Mutating a minibinder against a metallo-beta-lactamase domain

The site on this metallo-beta-lactamase domain-containing protein poses a mixed chemical problem. Arginines and lysines lie among acids, histidines and small hydrophobic patches, many of them on loops. A binder has to complement those charges and cover those patches while paying for the water it displaces.

Target sequence: MEDELVFLGTGGGRHHIRTQHRATGGVLYKFNGIQAHIDPGPGALVRINQYSEDPTKTELFIVTHVHIDHFNDAAAIIEASRLSLHDRHYNYYRKGTLLTTNDVLPFISKYHLNMLENIVPFRSEQVLNYKDIKIVGTKVVHSQVEGFGVRFNLGNYSLAFSSDTAVFNGFSEQFSGVDVLVLHLLRPDSVTCKRHLCTDEVIPYLNMINPSLKALIITHFGSYMDGPRSQKNLVPSQVKKFREQTQIKNIIAAEDGQKIRIKDLL

The starting binder has 78 residues and meets the site with two helices and an acidic tail: MTVKFADLFSDMEGGLNDKTVELDDTQEAKLRKLLAEIATAKDPEDKEDAARIAKFLLRNAYHEENGIDDDDDDDDDF

A model of the two together, with the target as the first chain:
């Protein structure tokens, strides 16, 4: 099985939660025969089924912070990971690992938490060795709640998810040696949003990552980027700015339902 | 810099045509860059995109100055 990203949603913020103009289901990441679901927001399980993915294969659940577009369907995907819909005998053995903050845990029912083998309270700068994969919490500057980005060091490549964050001193250094960065980019150039990124703010920091990223995947687009407020998809115009102002050779704007093989990014 | 929206755009959305905003030096520099992009773009689509972004910059600055909640903002943590 090849390593792969499946975008179950590319929208961010309250407007997309409500309208679903872009979905909010997070990302499936397949690596070394492991399926992880990162930030299962509203509609995640619906999108898994719509894109013909198998929720029973998910063994690692990552919820980076407590905002509803990142956690809302966590219980549903945990339950769905147990058995297929065609097998009405639920697997009552505990299995799977949830990696999340202490802020999130009270919002997942005890019933669903009891389905899991491991619950790992996690934060920035922590390291988890998961089946010989080093998973590292990266720092975010976001809201008043705890949060983290997540970096996967697989030996043959490194891939990171920024999660929701603003830029900060040290942003670039934590991605040293990352090959592929999945970056949450809420706003177009110059349209700032507190505790989030817009294009011009992040470009200098991307250029400070050493060695240069092999691929940048932008996602988590707000309503100014694409949706009823913008009345136009501005994402292509922002991709042009990244191509003009960085040395990154492979820049991808994610789309709902897109599947990307990691070997094509390296 | 004080910007009267009607001096730059005749079609501001959200009832903003008669509004003004005070931009700091960073916001002013960003606006001036976008206005230059509008003026020099050869592709009509690039010109239109730059104009949309400039209007969003102004609306965003106005919302910040006046404490208006933006529904892209997810700061309300409870």
């Amino acid at each position: 099985m090849e390593d792969e990203l499946v975008f179950l949603g590319t929208g961010g913020g309250r407007h997309h939660i409500r309208t679903q103009h872009r979905a909010t289901g997070g990302v499936l990441y397949k690596f070394n025969g492991i399926q992880a679901h990162i930030d299962p927001g509203p509609g995640a399980l619906v999108r898994i089924n719509q894109y013909s993915e198998d929720p029973t294969k998910t063994e690692l659940f990552i919820v980076t912070h407590v905002h509803i577009d990142h956690f809302n369907d966590a219980a549903a995907i945990i339950e769905a990971s147990r058995l297929s819909l065609h097998d009405r005998h639920y697997n009552y053995y505990r299995k799977g690992t949830l990696l999340t903050t202490n802020d999130v845990l009270p919002f997942i029912s005890k019933y669903h938490l009891n389905m899991l083998e491991n619950i790992v309270p996690f934060r920035s700068e922590q390291v988890l060795n998961y089946k010989d994969i080093k998973i590292v919490g990266t720092k975010v500057v976001h809201s008043q709640v705890e949060g983290f980005g997540v970096r996967f060091n697989l030996g043959n490549y490194s891939l990171a998810f920024s999660s929701d964050t603003a830029v900060f001193n040290g942003f670039s250094e934590q991605f040293s040696g990352v090959d592929v960065l999945v970056l949450h980019l809420l706003r177009p150039d110059s349209v700032t949003c507190k505790r989030h990124l817009c294009t011009d703010e992040v470009i200098p920091y991307l250029n400070m990552i050493n060695p240069s990223l092999k691929a940048l995947i932008i996602t988590h687009f707000g309503s100014y980027m694409d949706g009823p407020r913008s009345q136009k998809n501005l994402v292509p115009s922002q991709v042009k700015k990244f191509r003009e102002q960085t040395q990154i050779k492979n820049i991808i704007a994610a789309e709902d339902g897109q599947k990307i093989r990691i070997k094509d990014l390296l | 810099m004080t910007v009267k929206f009607a001096d730059l755009f005749s079609d501001m959305e959200g009832g903003l045509n008669d509004k003004t905003v005070e931009l700091d030096d960073t916001q002013e520099a960003k606006l001036r860059k976008l206005l230059a992009e509008i003026a020099t773009a050869k592709d009509p689509e690039d010109k239109e995109d730059a104009a949309r972004i400039a209007k969003f910059l102004l609306r965003n600055a106005y919302h910040e100055e006046n404490g208006i909640d933006d529904d892209d903002d997810d700061d309300d943590d409870f």

All structures and outcomes here are computational predictions from a structural model, plausible but not measured by experiment. Each design is made from, and compared with, the current lead, which at first is the starting binder. Residues belong to the binder unless marked as the target's.

1. Q: What does I53V, in helix 2, do to the starting binder?
A: The modelled interface deteriorates sharply. I53 rests against target P188, and with valine the model cannot place the binder reliably. Valine is a carbon shorter and less suited to a helix, so either reach or helix stability may suffer.

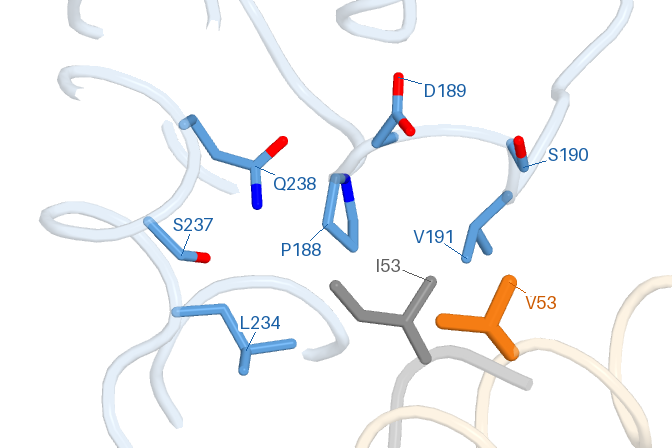
I53V near target P188, V191 and L234, with the old side chain gray, the new one orange and target residues blue. Only one of the repeated predictions is pictured each time, with dashes for its possible hydrogen bonds; the description keeps to bonds found in a majority of the models.

2. Q: How does L57N, a turn further along, fare?
A: It comes out far behind in the prediction. L57 only grazes target S190 and V191, yet the variant has no dependable docked position. So light a contact hardly explains the loss; perhaps leucine supports the binder's own fold in a way polar asparagine cannot.

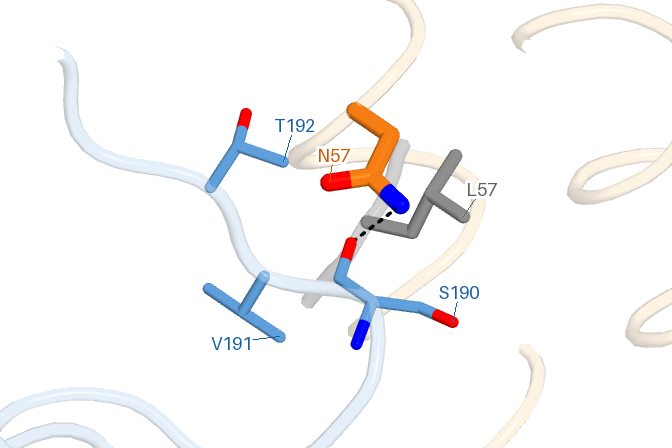
L57N with target S190, V191 and T192.

3. Q: What follows from D49N in helix 2?
A: It is expected to reduce affinity greatly. D49 lies against target K232, L234 and S237 and forms a salt bridge with that lysine. With asparagine, similar in shape but neutral, the binder's placement becomes uncertain, which suggests that the charge matters.

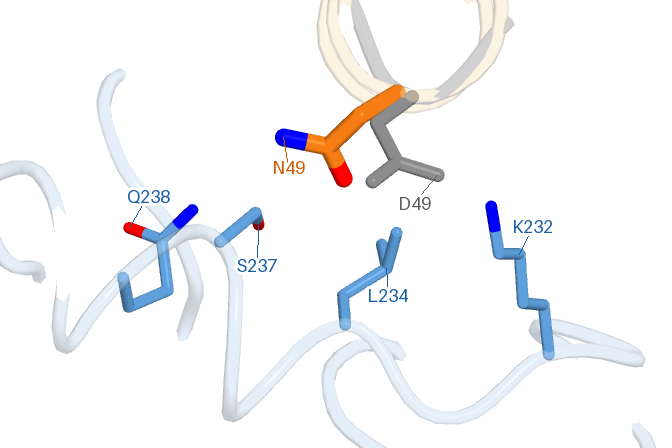
D49N, laid onto the earlier design's pose, with target K232, L234, S237 and Q238.

4. Q: What about D49E together with D71I and D73N in the tail?
A: This design falls far behind in the prediction, which yields no trustworthy complex. Glutamate keeps the charge at 49 but lengthens the side chain. Isoleucine cannot make D71's salt bridges to target R18 and R229, and D73N removes a charge from a residue whose backbone hydrogen-bonds to target R14. Any of these could be responsible.

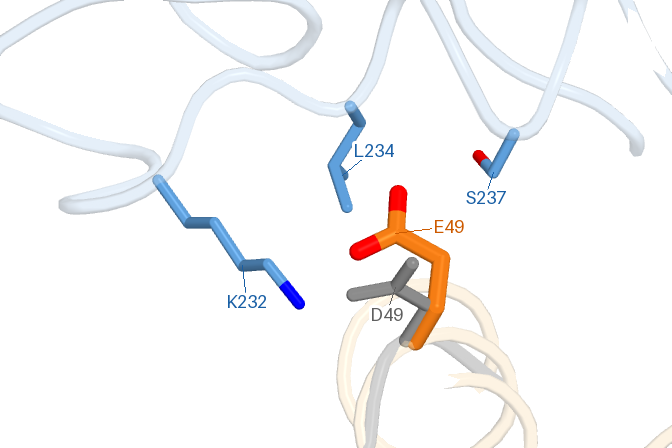
D49E, laid onto the earlier design's pose, with target K232, L234 and S237.

5. Q: How do E45W and R59M in helix 2 combine with D77A in the tail?
A: The modelled interface holds level, and the lead stays. W45 gives up a salt bridge to target K232, and A77 loses a hydrogen bond to the backbone of target Q144. M59 removes a positive charge near target R229, so relieved repulsion may offset those losses.

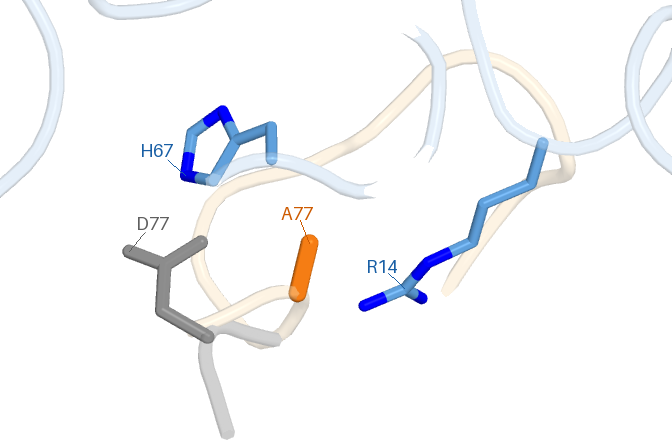
D77A with target R14 and H67, the old binder laid onto the new pose.

6. Q: What is the effect of K33R in helix 1?
A: The modelled interface improves, and this becomes the current lead. K33 only brushes target Q245, whereas R33 forms salt bridges with target D189 and D200 and a hydrogen bond with target S190. Arginine's broad guanidinium group can serve several partners at once, which probably outweighs its closeness to the positive target K241.

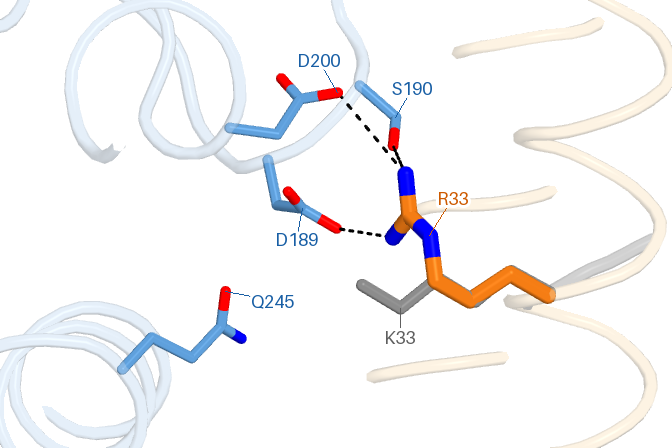
K33R with target D189, S190, D200 and Q245.

7. Q: Where does F56L, in helix 2, leave the design?
A: It comes out ahead in the prediction and is carried forward with R33. Leucine keeps phenylalanine's contacts with target V191, Y224 and S230 but not with target L234. Meanwhile D71 gains backbone hydrogen bonds with target R14 and H15. The smaller side chain may let the binder settle differently, though the local contacts alone do not explain the gain.

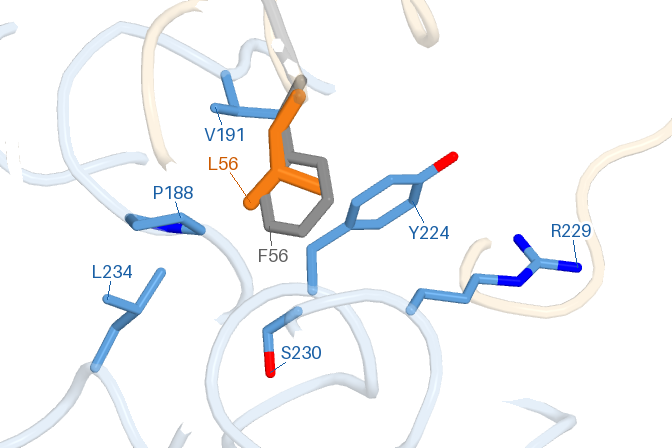
F56L among target P188, V191, Y224, R229, S230 and L234.

8. Q: What happens with G67N, in the loop after helix 2?
A: Predicted affinity is essentially unchanged, so the lead stands. Neither residue makes lasting contact with the target, and asparagine can often adopt the backbone angles that glycine takes in turns.

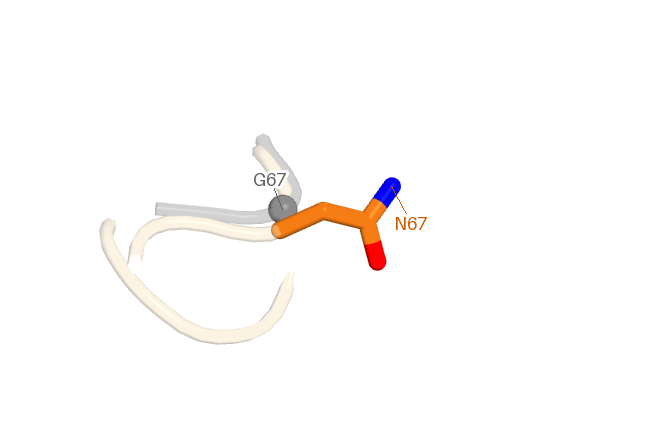
G67N, with no target residue close enough to be drawn.

9. Q: What comes of E13P in a loop, with A51T and R59E in helix 2?
A: The combination is expected to enhance affinity, and all three mutations enter the current lead. R59 hydrogen-bonds to the backbone of target R229, while E59 forms a salt bridge with its side chain. P13 gives up a hydrogen bond to target Q231, and position 51 stays out of contact. Elsewhere, H63 gains a hydrogen bond to target Y224. The charge reversal is a plausible cause, but it is not tested alone.

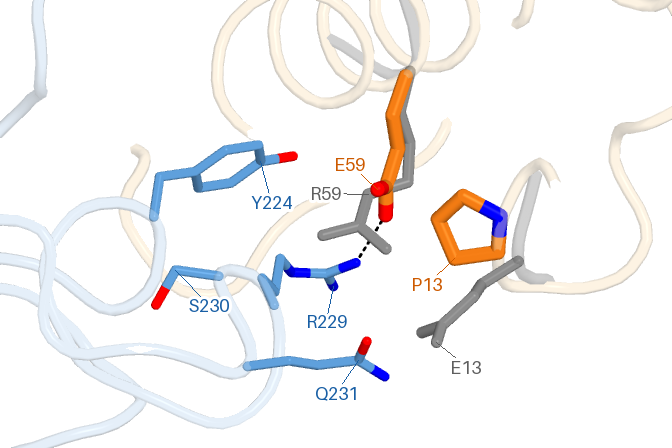
R59E and E13P with target Y224, R229, S230 and Q231.

10. Q: How does H63R, in helix 2, compare?
A: It runs even with the lead in the prediction and is not kept. Arginine preserves the hydrogen bond to target Y224 but brings positive charge near target R229. R52 gains a hydrogen bond to target Q231 while the tail loses some, so the changes may cancel.

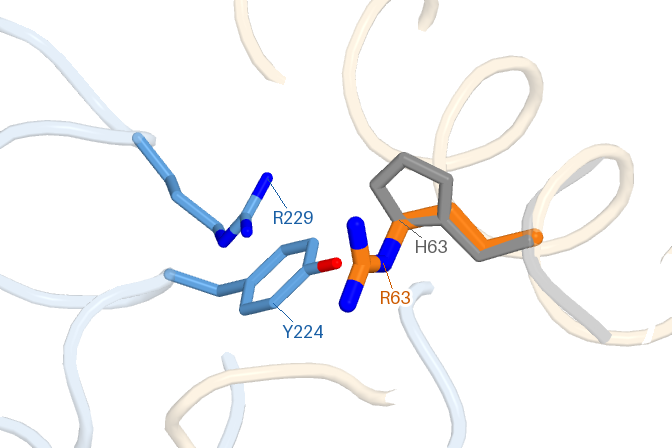
H63R with target Y224 and R229.

11. Q: What results from N60F in helix 2, with D72Y and D75Q in the tail?
A: The modelled interface deteriorates badly. F60 touches target R187, V191 and Y224 but cannot make asparagine's hydrogen bonds to target R187 and the T192 backbone. D72 forms a salt bridge with target R187 and hydrogen bonds with target S223 and the Y224 backbone, whereas Y72 loses its hold entirely. Q75 gains contacts around target H67. Stripping target R187 of polar partners is a likely cost, though blame cannot be assigned to one mutation.

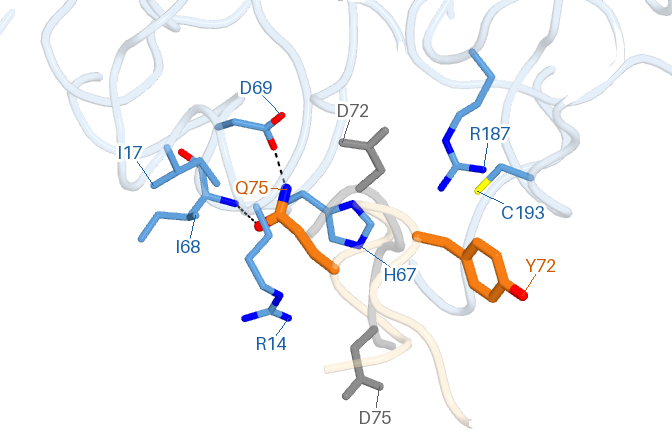
D72Y and D75Q with target R14, H67, D69, R187 and C193.

12. Q: What do R52A in helix 2, G67N and the tail mutation D73A do together?
A: Expected affinity stays about the same, as does the lead. R52 only skims target S230, Q231 and L234, and A52 sits against target K232. N67 remains out of contact. A73 keeps the hydrogen bond to target R14, since that bond uses the binder's backbone.

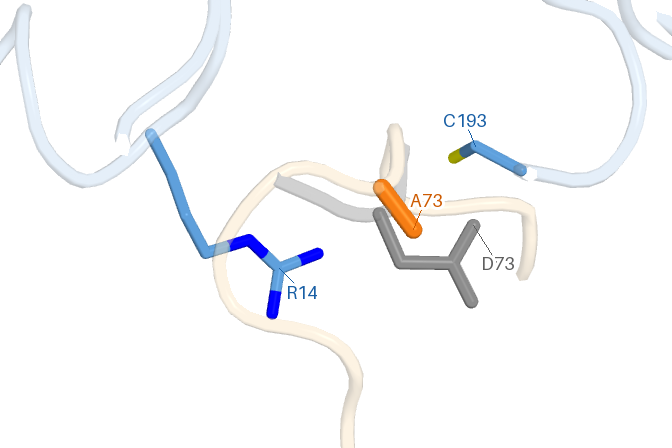
D73A with target R14 and C193.

13. Q: And T20S in strand 2, with D70S and D73A in the tail?
A: The prediction is a draw, leaving the lead in place. Position 20 does not engage the target. S70 replaces a salt bridge to target R187 with a hydrogen bond, which may be enough, while A73 now only grazes target R14 and C193.

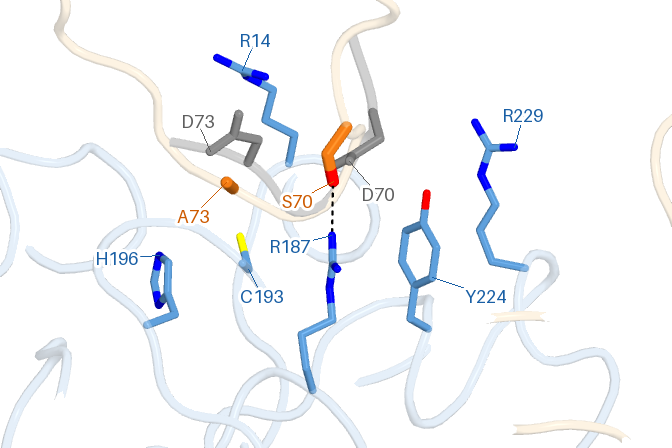
D70S and D73A with target R14, R187, C193, H196, Y224 and R229.

14. Q: How does I53Q, in helix 2, turn out?
A: A large reduction in affinity is expected. In the current lead, I53 lightly touches target P188, V191, L234 and their neighbours. Q53 meets target P188 and adds hydrogen bonds to target Q238 and the D189 backbone, but these may not repay the cost of burying an amide. Together with I53V, this suggests that both size and hydrophobicity matter here.

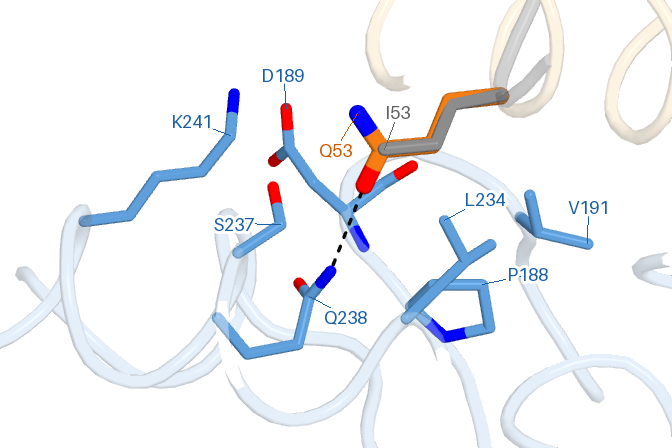
I53Q with target P188, D189, V191, L234 and Q238.

15. Q: What does the loop mutation D24N do alongside R52A and D70S?
A: The modelled interface neither improves nor deteriorates appreciably, and the lead is retained. Position 24 makes no lasting contact, and A52 again meets target K232. S70 leaves target R187 for the backbone of target R229. E45 and E59 lose their salt bridges, which cautions against treating either as essential.

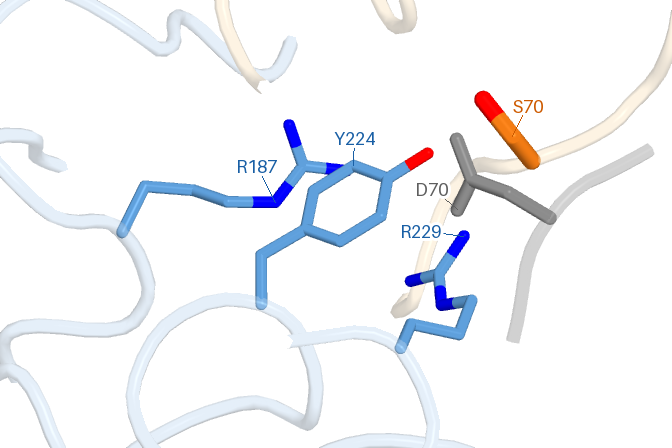
D70S with target R187, Y224 and R229.

16. Q: What is the result of N60D, in helix 2?
A: It comes out behind in the prediction. D60 gains a salt bridge with target R187 but loses the hydrogen bond to the backbone of target T192, and H63 loses its bond to target Y224. Like phenylalanine, aspartate lacks asparagine's hydrogen-bond donor. It may also crowd the acids D70 and D72 around the same arginine.

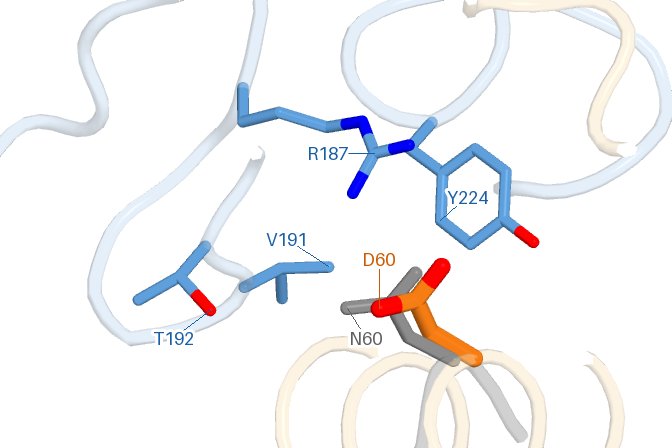
N60D with target R187, V191, T192 and Y224.

17. Q: What does D70S do by itself?
A: Predicted affinity barely moves, and the lead is unchanged. S70 keeps the backbone hydrogen bond to target R14 and trades the salt bridge with target R187 for a hydrogen bond. D71 gains a salt bridge to target R229. As in designs 13 and 15, the charge at 70 appears dispensable.

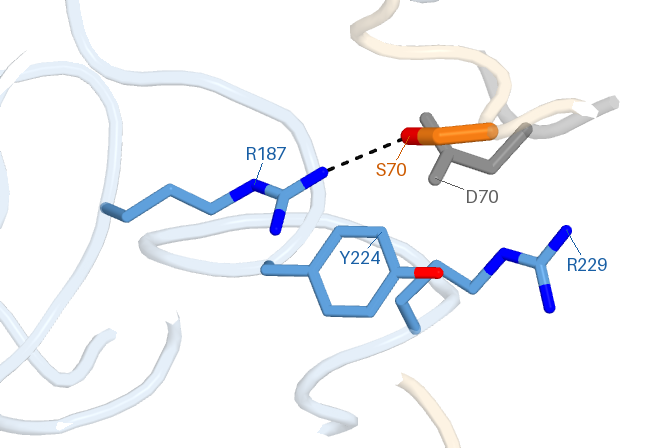
D70S beside target R187, Y224 and R229.

The best overall is design 9, carrying E13P, K33R, A51T, F56L and R59E. It comes out far ahead of the starting binder in the prediction, and its interface is modelled with confidence.

Final sequence: MTVKFADLFSDMPGGLNDKTVELDDTQEAKLRRLLAEIATAKDPEDKEDATRIAKLLLENAYHEENGIDDDDDDDDDF

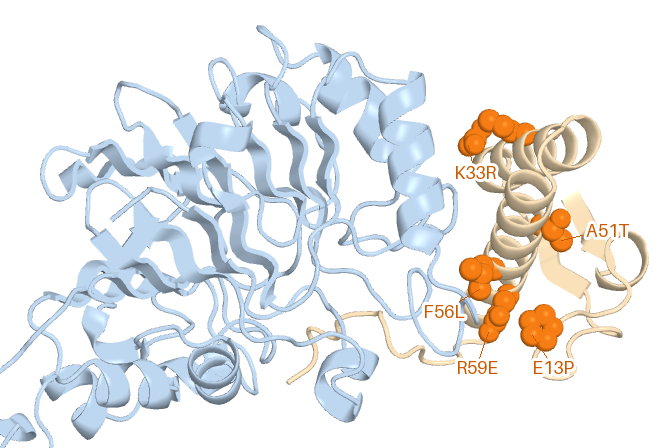
The whole final complex, with the target pale blue, the binder pale orange and side chains that differ from the start as orange spheres.

The predictions favor arginine at binder position 33, facing target D189 and D200, and aspartate at 49, facing target K232. Along helix 2 they favor hydrophobic side chains of the right size: isoleucine at 53, leucine over phenylalanine at 56, and leucine at 57. At position 60 they prefer asparagine, which bonds to both target R187 and the T192 backbone. With less certainty, they favor an acid at 59 opposite target R229, and keeping D71 near target R18 and D72 near target R187 and S223. Positions 52, 63, 67, 70 and 73 tolerate the substitutions tried.

The predictions argue against neutralizing 49, shortening 53, putting amides at 53 or 57, and adding charge at 60. They suggest that an extra hydrogen bond or salt bridge is not enough to justify a mutation if it costs a hydrophobic fit or a well-placed donor.